# Side-chain replacements in a minibinder against cytochrome b5

A histidine that ordinarily helps hold the heme iron marks the binding site on the target, the heme-binding domain of rabbit cytochrome b5. All structures and binding outcomes described here come from computation, not experiment.

Target sequence: VKYYTLEEIKKHNHSKSTWLILHHKVYDLTKFLEEHPGGEEVLREQAGGDATENFEDVGHSTDARELSKTFIIGELH

Starting minibinder: SERELARAAIKLLVEELEILLERKDFSGEEDLRRIIEDAIALHKEKLEKGDFDLEKVKEDFKDFFREIYERFPSRESDFRFIYTFAKAAAQ

In silico complex, binder last:
């Protein structure tokens, strides 16, 4: 298991590299958000951090949660 | 196959949007709620009729999320992962 610090993760907040934290796991979403309809500015403000609370407030299907496992690249240190 | 990818992507979007409507409060945003409900209805019809065209699905998803983000930018965080999952399921 690869571990990442918050400092490292924060750098990944742009269209060429977009990471988020959910439940202490680090997700690489880059290839899905390159063409984000909200644009680069949204990514810079919304990525590189912990999105767990928002993710769980929205809820998500079992299918979505299974799919998300394929995006995990490591864990938060 | 492309048909199987299209069906899985459609099913995922419907599931995600139904959960979104159940979990989040859209009172006072009737236009947004209607847009979400219309998308659910459209894609459920595709599931019922076996209308699984992957390129059309990708186009319909793109149109839906573009409208959401252009008209309701304050809701970006509510749709962020739904968009991600829909895009991933169609690839």
């Amino acid at each position: 298991v690869k571990y990442y610090t918050l400092e490292e993760i924060k750098k990944h907040n742009h269209s060429k590299s977009t990471w988020l934290i959910l439940h202490h796991k680090v997700y690489d979403l880059t290839k899905f958000l390159e063409e984000h309809p909200g644009g680069e500015e949204v990514l810079r403000e919304q990525a590189g951090g912990d999105a767990t609370e928002n993710f769980e407030d929205v809820g998500h299907s079992t299918d979505a949660r299974e799919l998300s496992k394929t995006f995990i690249i490591g864990e938060l240190h | 196959s492309e048909r199987e990818l299209a069906r899985a992507a459609i099913k995922l979007l419907v599931e995600e949007l139904e959960i979104l409507l159940e979990r989040k409060d859209f009172s006072g945003e009737e236009d947004l709620r209607r847009i979400i409900e219309d998308a659910i209805a459209l894609h459920k019809e595709k599931l019922e009729k076996g209308d699984f065209d992957l390129e059309k699905v990708k186009e319909d998803f793109k149109d839906f999320f573009r409208e959401i983000y252009e008209r309701f930018p304050s809701r970006e965080s509510d749709f962020r992962f739904i968009y991600t999952f829909a895009k991933a399921a169609a690839q």

The 91-residue binder lays helix 4 against a largely hydrophobic surface, while helix 1 meets the target's His60 loop and helix 3 its His36 loop. The starting design is the initial running best.

## Round 1: L20F, I82H and A88L

Binder Leu20 (helix 1) grazes target Val58; on helix 4, Ile82 grazes target Val58 and His60, and Ala88 rests against target Phe32, Leu67 and Phe71. The variant comes out far behind in the prediction. Binder His82 now meets target His60, while the other replacements keep their partners. Crowding by Leu88 is possible, but no single cause is isolated.

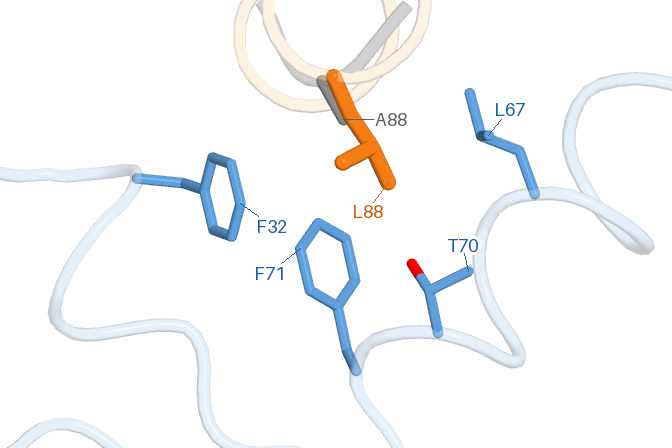
A88L beside target Phe32, Leu67 and Phe71, with the old side chain gray, the new one orange and target residues blue. These views use one predicted model apiece and draw its polar contacts as dashes; the text goes by what most predictions agree on, which may be fewer bonds.

## Round 2: L12N, E15N and F65W

On helix 1, Leu12 touches target Asp63 and Ala64, and Glu15 touches target Ser61; binder Phe65 (helix 3) skims target Pro37. This is a far poorer predicted binder, with no reliable placement on the target. Losing the nonpolar Leu12 may contribute.

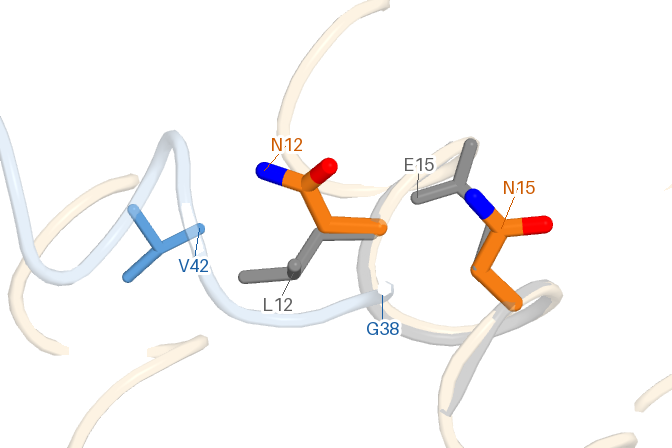
L12N and E15N near target Gly38 and Val42, with the old binder laid onto the new pose.

## Round 3: E15Y

Binder Glu15 lies against target Ser61, near the similarly charged Asp63. Tyrosine here is expected to hurt greatly. No dependable complex emerges, so any relief of repulsion seems outweighed, perhaps by the ring's bulk.

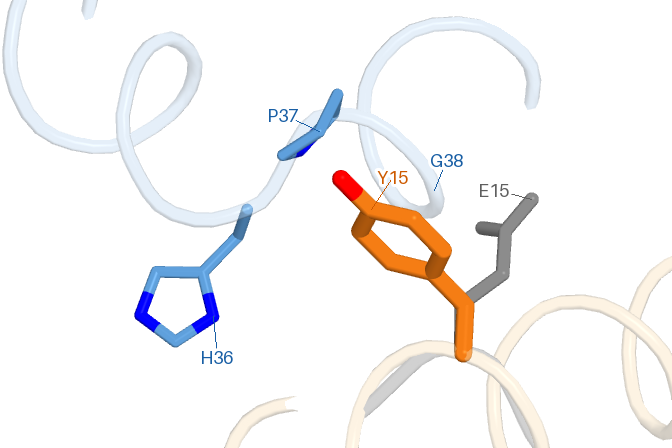
E15Y near target His36, Pro37 and Gly38, with the old binder superimposed on the new pose.

## Round 4: E16Q

Binder Glu16, on helix 1, hydrogen-bonds to target His60 and to the side chain and backbone of Ser61. Glutamine falls far behind in the prediction, leaving the binder's position uncertain. Since size hardly changes, the loop probably needs the carboxylate's charge or its paired acceptor oxygens.

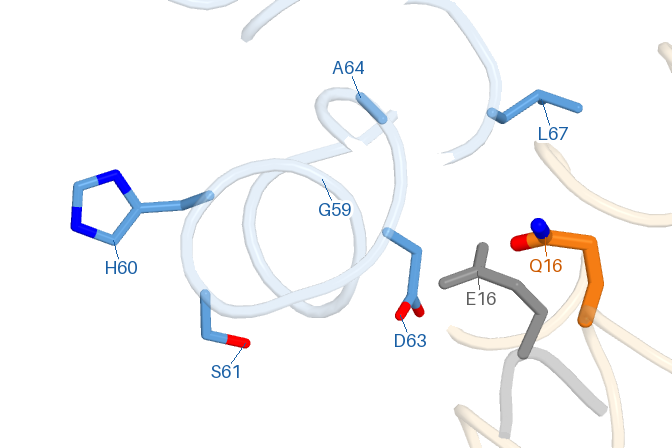
E16Q beside target His60, Ser61 and Asp63.

## Round 5: I19T and F85Y

Binder Ile19 (helix 1) covers target Gly59, His60 and Ser61, while Phe85 (helix 4) nestles among target Phe55, His60, Ala64, Leu67, Ser68 and Phe71. The pair makes a poorer predicted binder. Thr19 loses target Ser61, and Tyr85 keeps the same neighbors. Either new hydroxyl may be costly to bury.

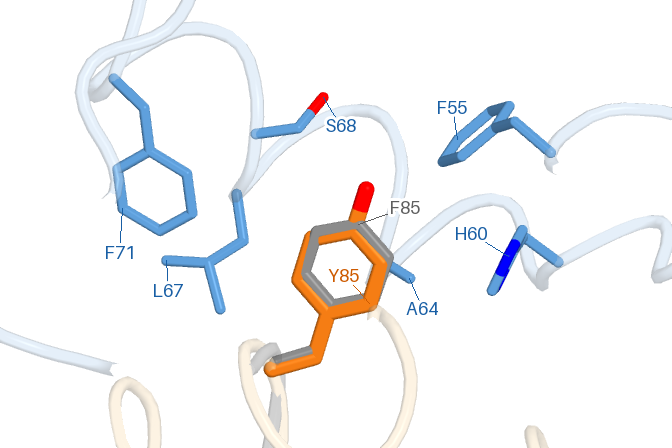
F85Y among target Phe55, His60, Leu67 and Phe71.

## Round 6: Y83N and A88L

On helix 4, Tyr83 contacts target Leu33, His36 and Pro37 and hydrogen-bonds to the Glu35 backbone; binder Ala88 meets target Phe32, Leu67 and Phe71. These replacements are expected to hurt, so the starting design remains the running best. Asn83 only brushes target Gly39 and Glu40, and Leu88 loses target Phe32. Lost aromatic packing is a plausible cause, though Leu88 may share responsibility.

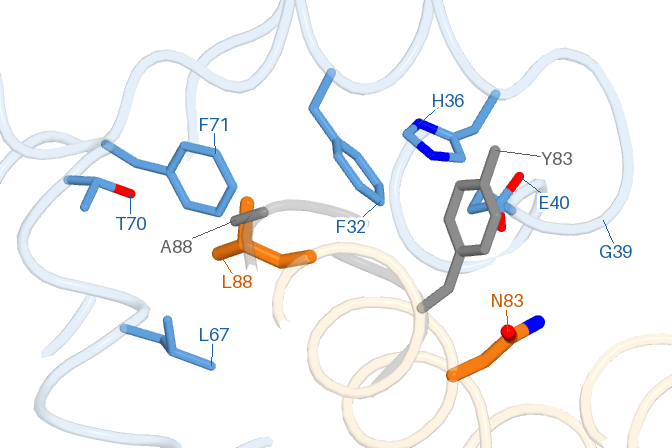
Y83N and A88L with target Phe32, His36, Gly39, Glu40, Leu67 and Phe71.

## Round 7: Y69F and E76H

Binder Tyr69 (helix 3) leans on target His36 and Pro37, and Glu76 (helix 4) on target His36 and Val42. The variant comes out slightly ahead in the prediction and becomes the running best. Phe69 keeps its partners, while His76 adds hydrogen bonds to target His36 and Gln46. These may explain the gain, although neighboring bonds also rearrange and neither replacement is tested alone.

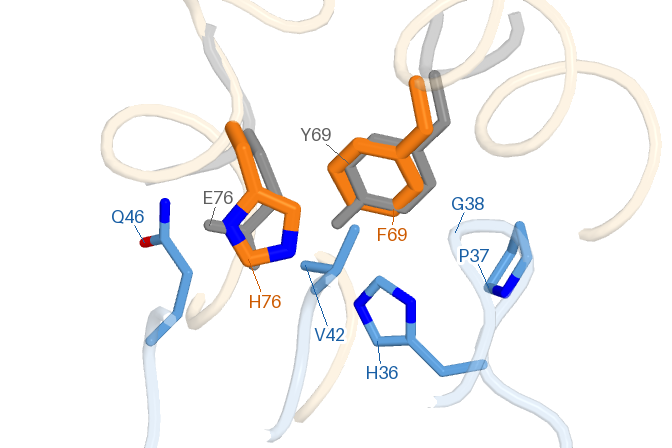
Y69F and E76H beside target His36, Pro37, Val42 and Gln46.

## Round 8: V57I

Binder Val57, on helix 3, has no consistent contact with the target. Predicted binding is essentially unchanged, and valine stays. Isoleucine likewise finds no lasting partner, which probably explains the indifference.

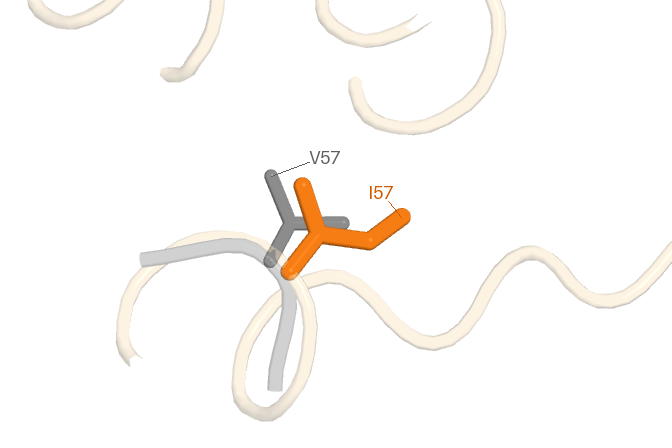
V57I, with no target residue close enough to draw.

## Round 9: I10L, R23K and T84V

On helix 1, Ile10 has no regular target partner, while Arg23 touches target Val58 and hydrogen-bonds to the Glu56 and Asp57 backbone. Binder Thr84 (helix 4) meets target Leu29 and Phe32. The result is a better predicted binder, and all three replacements carry forward.

Leu10 stays uninvolved, Lys23 trades the hydrogen bonds for contact with target Gly59, and Val84 adds target Leu33 and Phe71. Exchanging a hydroxyl for a methyl plausibly suits this oily patch, but the credit belongs to the set.

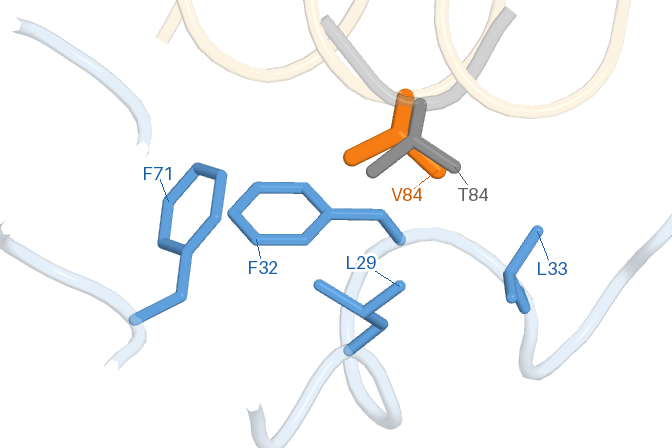
T84V among target Leu29, Phe32, Leu33 and Phe71.

## Round 10: R80F

Binder Arg80, on helix 4, hydrogen-bonds to target Asn54 and the Gln46 backbone. Phenylalanine is expected to help slightly and joins the running best. Its ring settles against target Leu33, Val42, Leu43 and Gln46, while binder His76 lets go of target His36. Covering nonpolar surface apparently repays the lost hydrogen bonds with a little to spare.

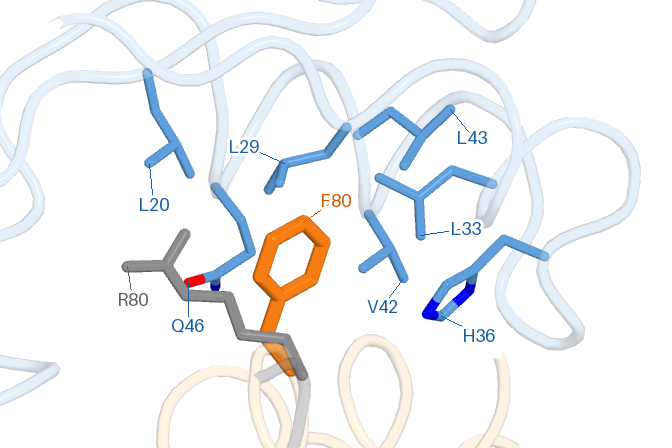
R80F beside target Leu33, Val42, Leu43 and Gln46.

## Round 11: F81D and F85W

On helix 4, Phe81 contacts target Leu20, Leu22, Leu29, Ala51 and Phe55, and Phe85 fills the target pocket around Phe55 and Phe71. The prediction puts this variant far behind, without a trustworthy binding arrangement. Aspartate may bury a charge among leucines, tryptophan may overfill its pocket, or both.

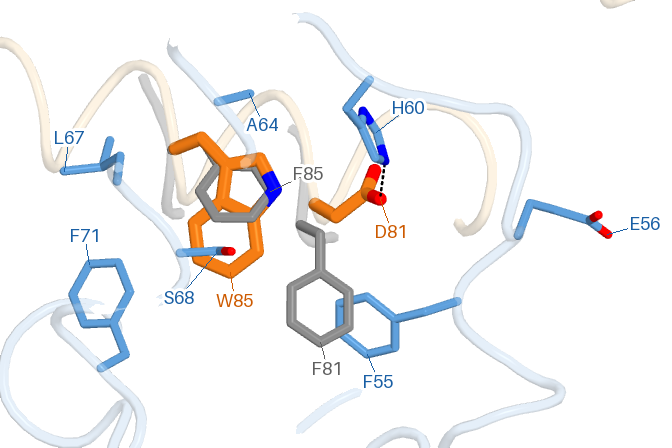
F81D and F85W with target Phe55, His60, Leu67 and Phe71.

## Round 12: F69Y, H76S and V84I

Binder Phe69 touches target His36 and Pro37, His76 touches target Val42, and Val84 meets target Leu29, Phe32 and Leu33. The variant comes out about level in the prediction and is not kept. Tyr69 adds target Gly38 and Val42, Ser76 makes only glancing contact, and Ile84 retains valine's partners. Small gains and losses may cancel.

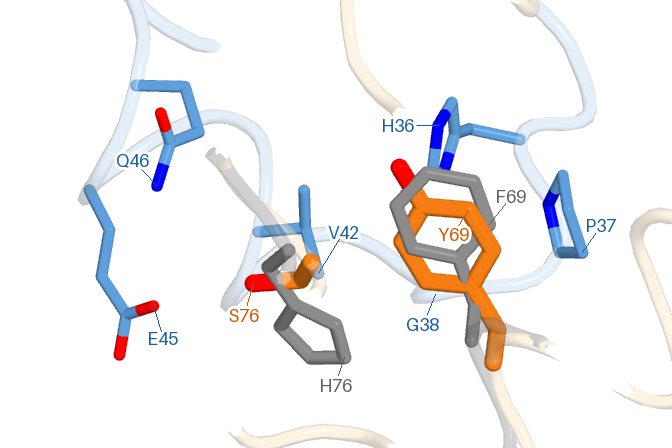
F69Y and H76S near target His36, Pro37, Val42 and Gln46.

## Round 13: F81A

Binder Phe81 reaches into the target cluster of Leu20, Leu22, Leu29, Ala51 and Phe55. Alanine is expected to make little difference, and the running best stands. Ala81 retains only target Phe55, so the local contacts do not explain this tolerance. It suggests that round 11 reflects the added charge or the tryptophan more than the missing ring.

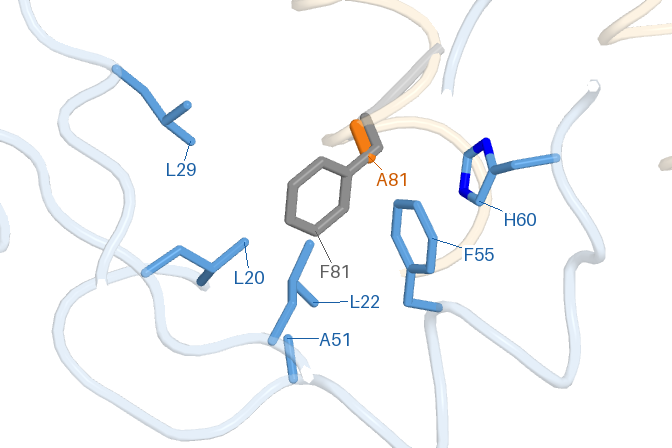
F81A beside target Leu20, Leu22, Leu29, Ala51 and Phe55.

## Round 14: K23M, F80S and K87V

Binder Lys23 touches target Val58; on helix 4, Phe80 covers target Leu33, Val42, Leu43 and Gln46, and Lys87 lies on target Phe32. A poorer predicted binder results. Met23 keeps its partner, Val87 adds target His36, and Ser80 hydrogen-bonds to target Gln46 but loses Leu33. Binder Phe69 also leaves target His36 and Pro37. Thinner packing in this region may be responsible, though the individual effects are unresolved.

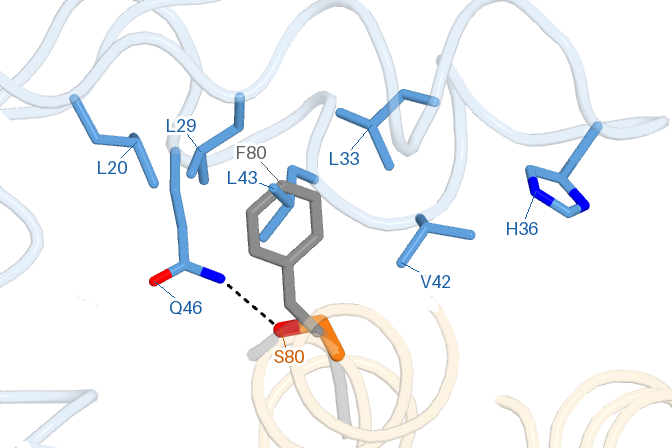
F80S beside target Leu33, Val42, Leu43 and Gln46.

## Round 15: E15K

Binder Glu15 still rests on target Ser61, close to Asp63. Reversing its charge leaves predicted binding about the same, and glutamate is retained. Lys15 merely skims target Ser61, and binder Lys11 loses its salt bridge to target Asp63, perhaps offsetting the reduced repulsion. A flexible chain may fit here where tyrosine does not.

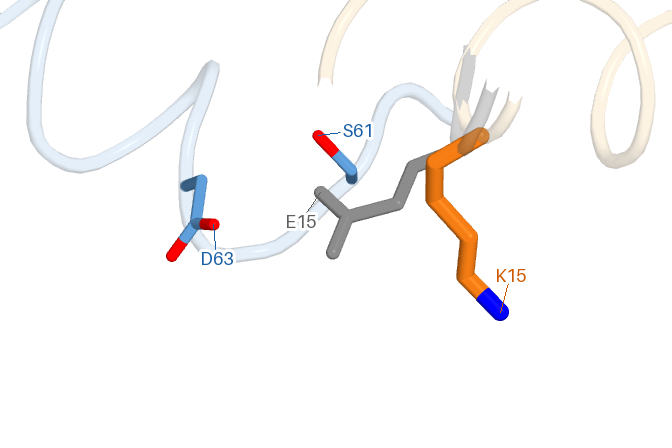
E15K near target Ser61 and Asp63.

## Round 16: K87W

Binder Lys87 lies against target Phe32. Tryptophan is expected neither to help nor to hurt appreciably, and is not adopted. It meets the same residue, suggesting that a larger ring gains little here. Elsewhere, binder Lys62 forms a salt bridge with target Glu35 while Lys11 loses its bridge to target Asp63.

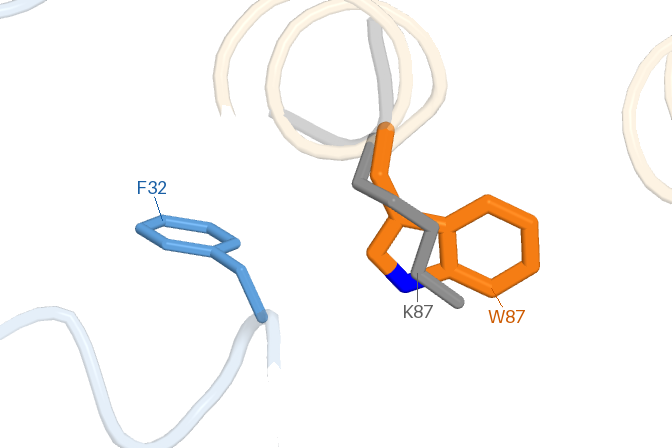
K87W beside target Phe32.

## The resulting design: I10L, R23K, Y69F, E76H, R80F and T84V

The overall best combines rounds 7, 9 and 10. It is a far better predicted binder than the start, with a confidently modelled interface.

Final sequence: SERELARAALKLLVEELEILLEKKDFSGEEDLRRIIEDAIALHKEKLEKGDFDLEKVKEDFKDFFREIFERFPSRHSDFFFIYVFAKAAAQ

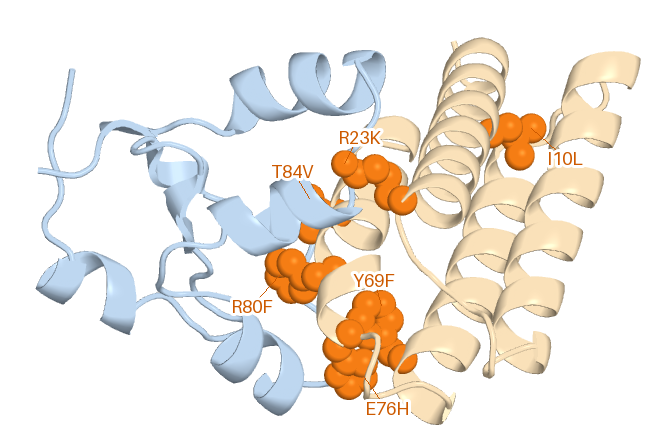
The final complex, with the target pale blue, the binder pale orange and side chains that differ from the start as orange spheres.

## What this target wants from a binder

The predictions favor a hydrophobic face on binder helix 4: phenylalanine at 80 against target Leu33, Val42 and Leu43, and valine or isoleucine at 84 against target Leu29 and Phe32. They also favor keeping binder Tyr83, Phe85 and the small Ala88, although the evidence for positions 83 to 88 comes mostly from combined replacements. On helix 1, the clearest preference is for Glu16, whose carboxylate engages target His60 and Ser61, flanked by the binder's nonpolar Leu12 and Ile19.

There is latitude at binder positions 69 and 76, and alanine at 81, tryptophan at 87 and lysine at 15 are each tolerated. The predictions strongly disfavor glutamine at 16 and tyrosine at 15. More tentatively, they argue against small polar residues at 80 or 83, a charge at 81, and added bulk at 85 or 88.